# Side-chain replacements in a minibinder against a LicD/FKTN/FKRP domain protein

The target was a LicD/FKTN/FKRP nucleotidyltransferase domain-containing protein from Dibothriocephalus latus.

Target sequence: MGAPGTNQMPWEPQHSARQMRTQWQLFSIFEDVMEELHLSDKWMIWGGSLVGSFRHHDNIPWDDDLDILVDSKVRRKLWRKMRKLAPEIIIRANGRRDKIHAKLIEPSNTLRDVEGSRQLHPYGYGWPFLDIGYYSTNATHLQELA

Starting minibinder, 67 residues: MSEKVRVTVERLSKNKAEVTFESESEKPVTVTLKKGEYVKLAFAGRLFFAEFLPKGGFMVVLVKKLN

In silico complex, binder last:
């Protein structure tokens, strides 16, 4: 484990610096993969609550509440490409969604601020991850926020 | 307070998209974005961010609730 006690203060960021970097690296790789496959029009980011600011001049808006929605028809193409990136990038199925995460951090490395993804027990994937959901092209790209 | 906001993204071309925000309490708002453009929009008591990403993906996020 990391430092004594948990970092539970409400004003502290959920991600450490290297966890945040890992998250953005995962997104950048995903974006490049979809662009290479000519599938950029088959995905979007859809997000819930987000603390912080945006693009270029502000804090990164990414957090664990952001979903990437991908056209269900291209899931096989996405998997075929992502599998070739193991073990540096790993894709795992989890229910009706997929998790894309970075190389797993060795269990003996208990530092919180480490690049990579830490295995989440009892789940079969690591954190940080990209959370991939799927939609049908025949249904609209409609998203609702409650 | 639990009013739903519906957000629709429509790709008009490779480089142009529309995002539409709807709720029961407000007149719908549609914004046209070219690739690389973004908008921050207050709608139905919420602040949204939407961007047509330079590499062709799209992003819509709820930044915060305003009430």
């Amino acid at each position: 484990m990391g430092a004594p006690g948990t970092n539970q203060m409400p004003w502290e960021p959920q991600h450490s610096a290297r966890q945040m970097r890992t998250q953005w690296q995962l997104f950048s790789i995903f974006e490049d993969v979809m662009e290479e496959l000519h599938l950029s029009d088959k995905w979007m980011i859809w997000g819930g609550s987000l603390v912080g600011s945006f693009r270029h001049h502000d804090n990164i808006p990414w957090d664990d509440d952001l979903d990437i929605l991908v056209d269900s028809k291209v899931r096989r193409k996405l998997w075929r490409k992502m599998r070739k990136l193991a073990p540096e990038i790993i894709i795992r199925a989890n229910g009706r969604r997929d998790k894309i995460h970075a190389k797993l951090i060795e269990p003996s490395n208990t530092l919180r601020d480490v690049e990579g993804s830490r295995q989440l027990h009892p789940y079969g994937y690591g954190w940080p991850f990209l959370d991939i959901g799927y939609y049908s092209t025949n249904a609209t790209h409609l998203q609702e926020l409650a | 307070m639990s009013e739903k906001v519906r957000v629709t993204v429509e790709r008009l071309s490779k480089n142009k998209a529309e995002v539409t925000f709807e709720s029961e309490s407000e007149k719908p708002v549609t914004v046209t974005l070219k690739k690389g453009e973004y908008v921050k929009l207050a709608f139905a008591g919420r602040l949204f961010f939407a961007e047509f990403l330079p590499k062709g993906g799209f992003m819509v996020v709820l930044v915060k609730k305003l009430n």

The site centred on two target strands, W43 to G47 and T140 to E144, flanked by loops and a helix bearing E31, D32 and E35. Binder strand 6 formed backbone hydrogen bonds with the first of these strands, and binder strand 1 ran along the second.

All structures and effects on binding were computed from a model's assessment of the interface, not measured.

## Trial 1: F58E

Binder F58, in strand 6, shared a backbone hydrogen bond with target I45. Glutamate here greatly reduced predicted binding, and the variant could not be placed reliably on the target. Exchanging an aromatic ring for a charge may have removed nonpolar support for the strand pairing.

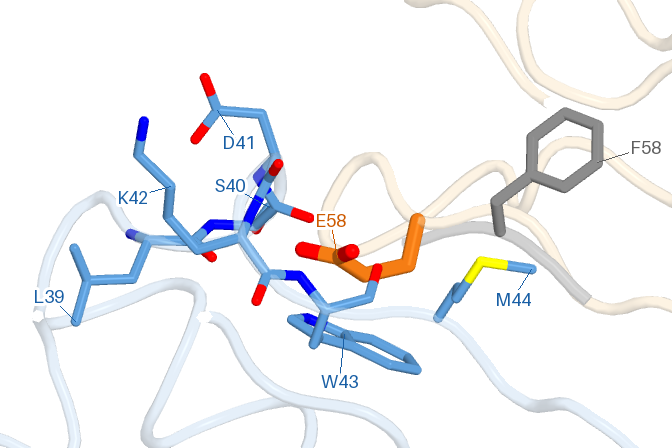
F58E overlaid on the earlier pose near target W43 and M44, with the old side chain gray, the new one orange and target residues blue. Only one of the repeated predictions is pictured each time, with dashes for its possible hydrogen bonds; a bond that most other predictions lack is treated as absent in the text.

## Trial 2: V7E

In strand 1, binder V7 rested against target W46 and bonded through its backbone to target Q143. Predicted binding was reduced by the replacement. E7 still touched the tryptophan, but the backbone bond disappeared, as did neighbouring contacts with target E144 and L145. A carboxylate was probably a poor partner for the largely nonpolar indole.

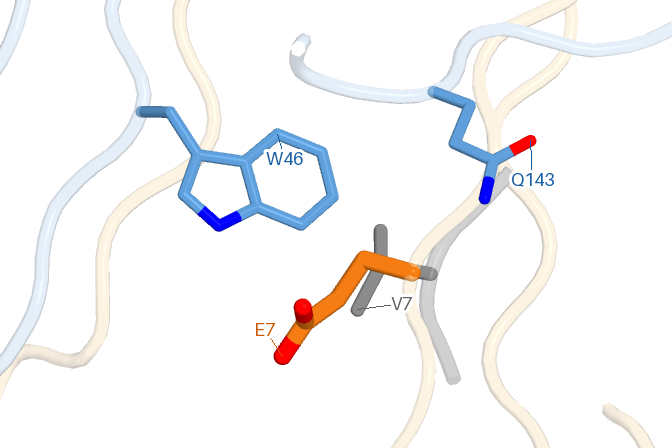
V7E beside target W46 and Q143.

## Trial 3: F48K and E51V

Both replacements fell in strand 5, where binder F48 touched target L145 and binder E51 formed a salt bridge with target R55. Together they reduced predicted binding. The modelled arrangement was uncertain, so contacts could not show which replacement was responsible.

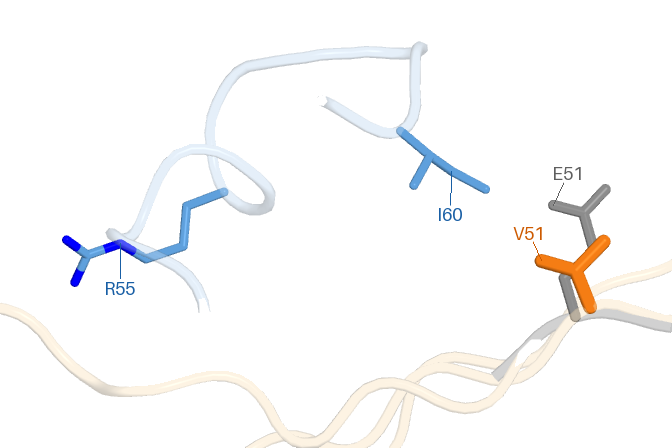
E51V with target R55 and I60.

## Trial 4: L62H and V63I

In strand 6, binder L62 made backbone bonds to target G47 and L50 and touched G48, while binder V63 only grazed target L50, V51 and G52. Predicted binding was sharply reduced, and no dependable binding mode emerged. A polar histidine may have unsettled the paired strand, although its effect was not isolated.

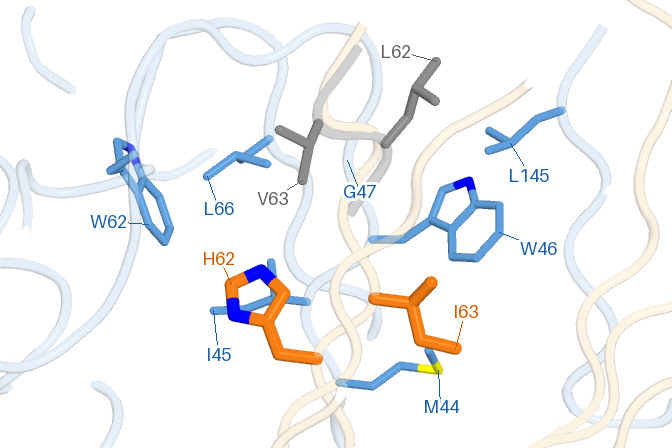
L62H and V63I overlaid on the earlier pose, with target M44, I45, W46 and G47.

## Trial 5: F49K and F58A

This trial replaced two binder phenylalanines: F49 in strand 5, lying against target R55, and F58, paired with target I45. The pair greatly reduced predicted binding and left the binder's position unresolved. A lysine facing arginine, the missing ring at position 58, or both could have been the cause.

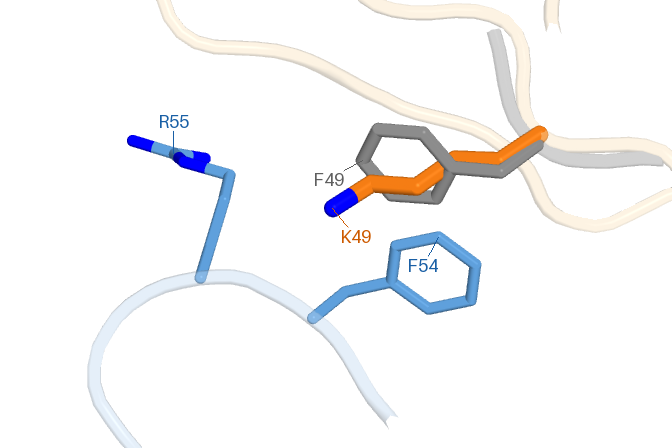
F49K overlaid on the earlier pose near target F54 and R55.

## Trial 6: V5Y and V63W

Binder V5, in strand 1, had a backbone bond to target L145, and binder V63 skimmed the target loop from L50 to G52. With both made aromatic, predicted binding was essentially unchanged, and neither was kept. Y5 reached target W46 and W63 met target D58 and N59, but contacts with target E144 and L145 were lost. Gains and losses may have cancelled.

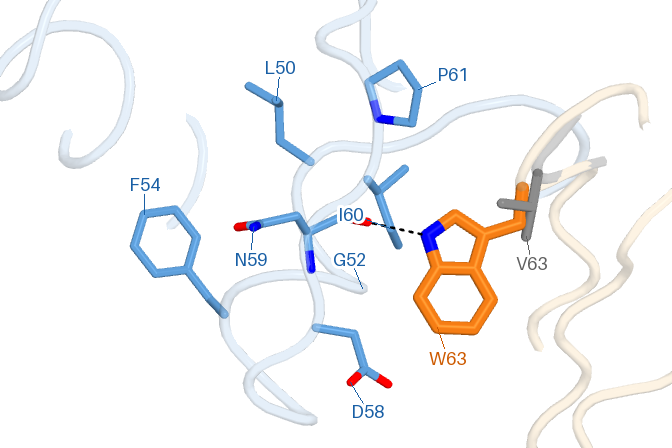
V63W with target F54, D58, N59 and I60.

## Trial 7: V7M

Methionine replaced binder V7, the neighbour of target W46 and backbone partner of target Q143. This left predicted binding about unchanged, so valine stayed. M7 kept the tryptophan contact, and the interface gained and lost the same contacts as with V7E. That comparison suggested that glutamate's charge, more than the lost contacts, had caused the earlier drop.

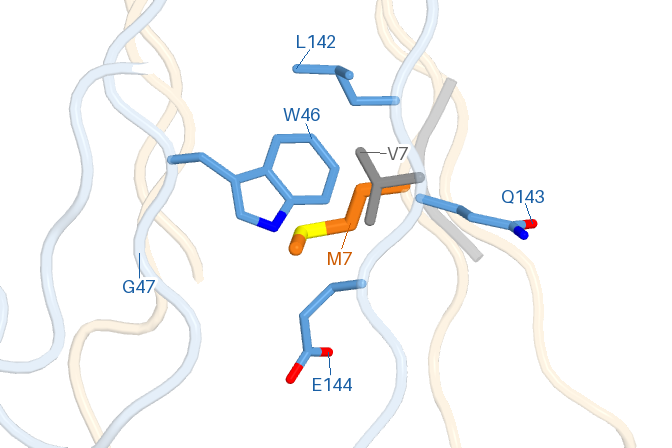
V7M near target W46, L142 and Q143.

## Trial 8: K55Y

Binder K55, in a loop, lay against target E31 and E35, formed a salt bridge with D32 and made a backbone hydrogen bond to S40. Predicted binding was much reduced with tyrosine, and the complex had no trustworthy geometry. The acidic helix probably needed a positive partner, which a neutral ring could not supply.

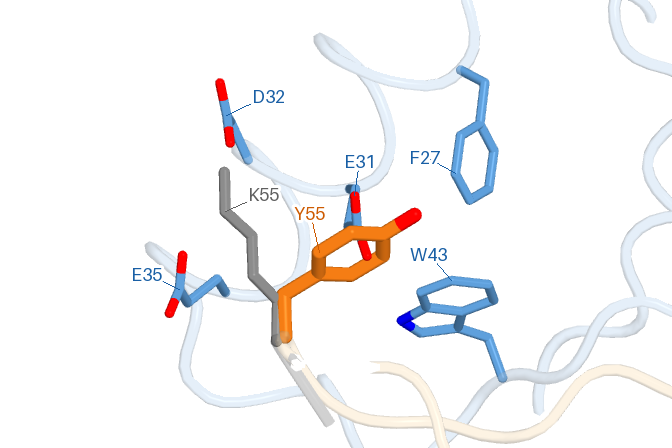
K55Y overlaid on the earlier pose beside target E31, D32 and E35.

## Trial 9: K40V

Binder K40, in strand 4, had no persistent contact with the target. Valine reduced predicted binding and made the docking uncertain. The contacts offered no explanation.

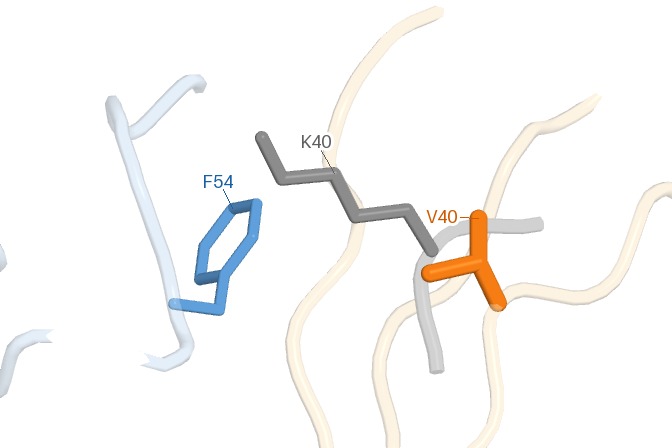
K40V with target F54.

## Trial 10: E51W and V63I

The starting design was still the running best, with binder E51 salt-bridged to target R55 and binder V63 at the fringe of target L50 to G52. Replacing both improved predicted binding, and the variant became the running best.

W51 gave up the salt bridge and only brushed target I60, while I63 settled against target F54. Binder M59 also gained a contact with target I60, and binder K4 took over from R6 at target E144. Added nonpolar contact may have outweighed the lost charge pair, but neither replacement could be credited alone.

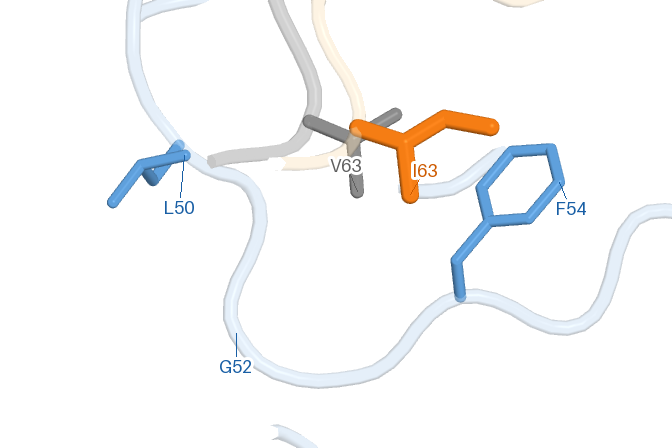
V63I near target L50, G52 and F54.

## Trial 11: Y38E

In strand 4, binder Y38 leaned against target H56 and hydrogen-bonded to it. Predicted binding was improved with glutamate, which joined W51 and I63 in the running best. E38 had no consistent target partner at this stage, so its contacts did not account for the gain.

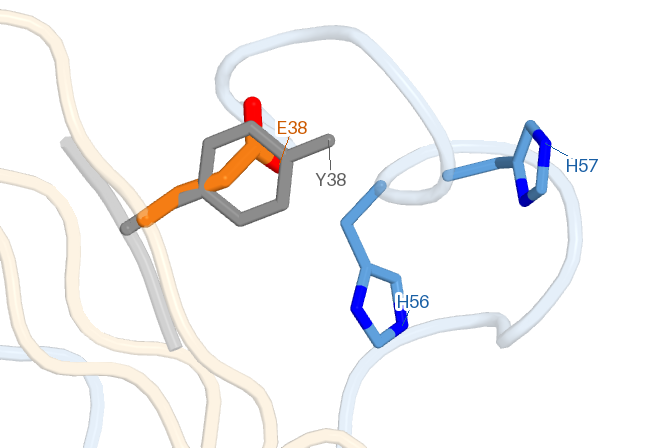
Y38E with target H56 and H57.

## Trial 12: I63H

In the updated running best, binder I63 made only glancing contact with target L50 and V51. Histidine reduced predicted binding. H63 reached target F54, and contacts appeared along target L142, Q143 and L145, while others with target H141 and S49 vanished. The polar imidazole may have suited this hydrophobic loop less well than isoleucine did.

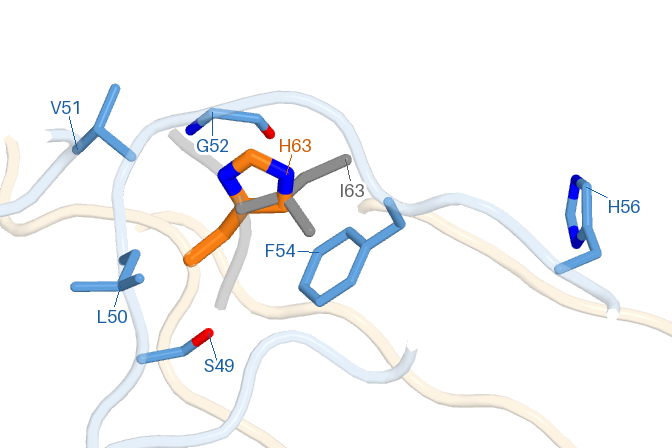
I63H near target L50, V51 and F54.

## Trial 13: E10H and L62M

Binder E10, in strand 1, just reached target H141, while binder L62 had a backbone bond to target G47 and side contacts with S49 and L50. The double replacement left predicted binding reduced. H10 grazed target A139 and T140. M62 added a backbone bond to target S49 but now rested on G48 in place of S49 and L50. Branched leucine may have fitted the loop better, though E10H could also have contributed.

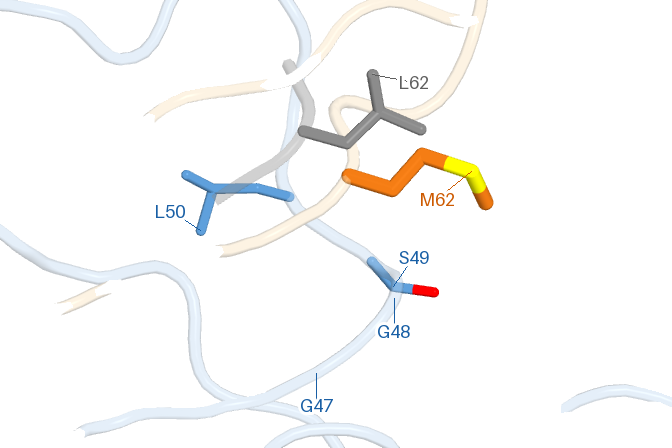
L62M with target G47, G48, S49 and L50.

## Trial 14: F58M

Binder F58, still paired with target I45, was replaced by a flexible nonpolar residue. Predicted binding was greatly reduced. M58 kept the backbone bond, but binder R11 lost its bond to target W43 and binder L62 lost touch with target S49. Hydrophobicity alone seemed insufficient, pointing to a need for the ring's size or flat shape.

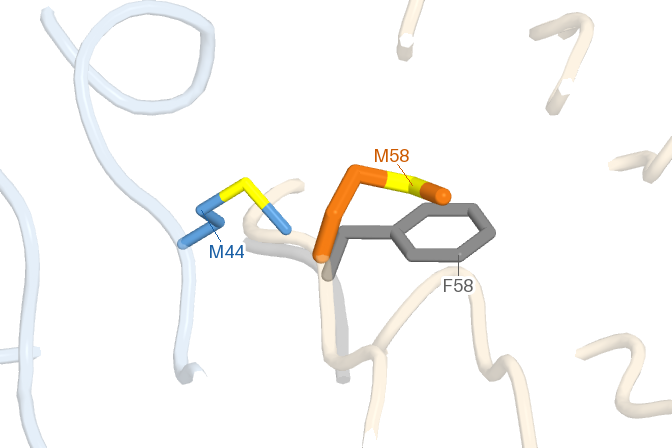
F58M beside target M44.

## Trial 15: T8A and R11K

In strand 1, binder T8 touched target H141, and binder R11 lay against target D41 while hydrogen-bonding to the backbone of S40 and W43. These replacements strongly reduced predicted binding. A8 made only faint contacts, and K11 held on to target S40 and D41 but lost W43. Lysine probably could not bridge backbone sites as arginine's guanidinium did, although the smaller residue at position 8 may have shared the cost.

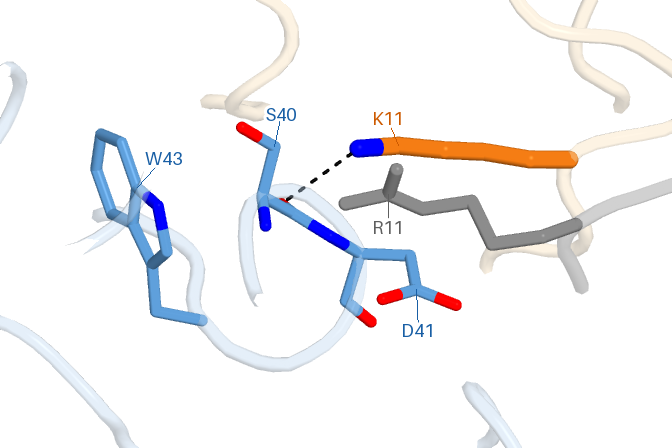
R11K with target S40, D41 and W43.

## Trial 16: R6H and F58A

Binder R6, in strand 1, lightly touched target L142, and binder F58 held its backbone bond to target I45. Predicted binding was reduced by a wide margin, with no reliable placement of the binder. This fitted the other losses of the ring at position 58, though R6H was not tested separately.

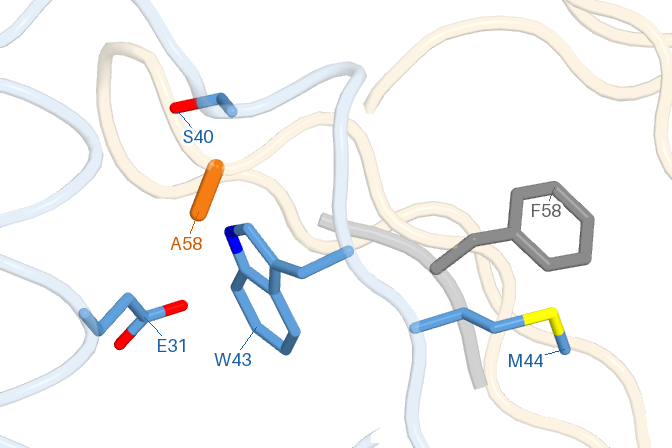
F58A overlaid on the earlier pose near target S40, W43 and M44.

## Trial 17: V61L

Binder V61, in strand 6, sat against target G47. Leucine improved predicted binding and was carried forward. L61 reached target F54 and P61, and binder I63 gained a contact with target V51. The longer side chain probably filled nonpolar space that valine could not reach.

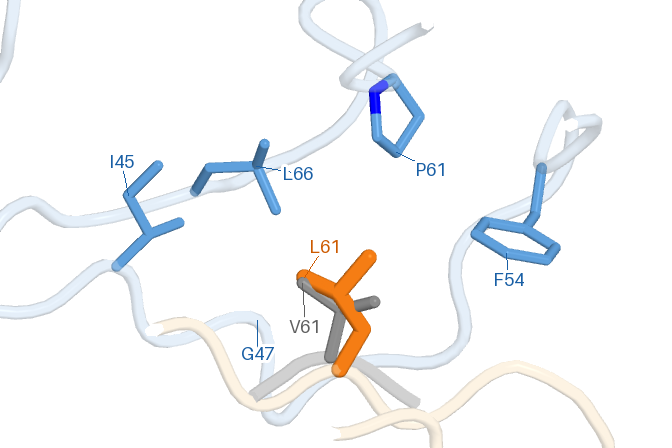
V61L with target G47, F54 and P61.

## The final design

The overall best combined Y38E, E51W, V61L and V63I: MSEKVRVTVERLSKNKAEVTFESESEKPVTVTLKKGEEVKLAFAGRLFFAWFLPKGGFMVLLIKKLN

Its predicted binding was greatly improved over the start, and its interface was modelled with confidence. In this complex, binder E38 hydrogen-bonded to target H57, binder W51 lay against target H57 and D58, and binder R46 formed a salt bridge with target E144.

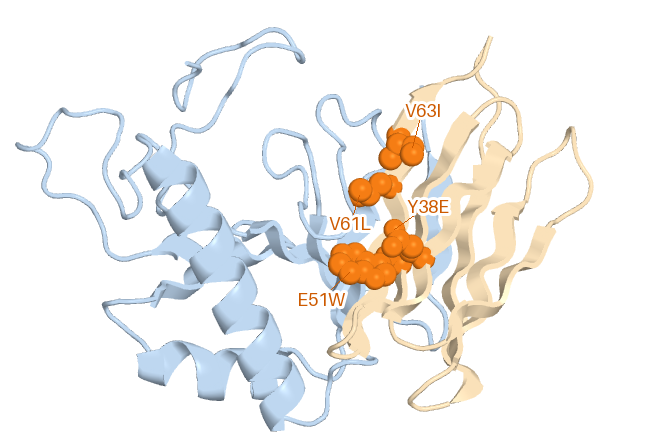
The whole final complex, with the target pale blue, the binder pale orange and side chains that differ from the start as orange spheres.

## What this target wanted from a binder

The predictions favored two paired strands: binder positions 58 to 62 along target I45 to V51, and positions 5 to 9 along target T140 to E144. Side chains mattered even where the main contact was through the backbone. On the binder, the preferred residues were phenylalanine at 58, a nonpolar residue at 7 beside target W46, and lysine at 55 facing the acidic helix. Arginine at 11 and leucine at 62 also appeared worth keeping, on the evidence of double replacements.

Near target V51, F54 and P61, the predictions favored slightly larger aliphatic side chains: leucine at binder position 61 and, together with W51, isoleucine at 63. Glutamate was preferred to tyrosine at 38. They argued against removing the ring at 58 or the lysines at 40 and 55, placing an acid at 7, or putting histidine at 63.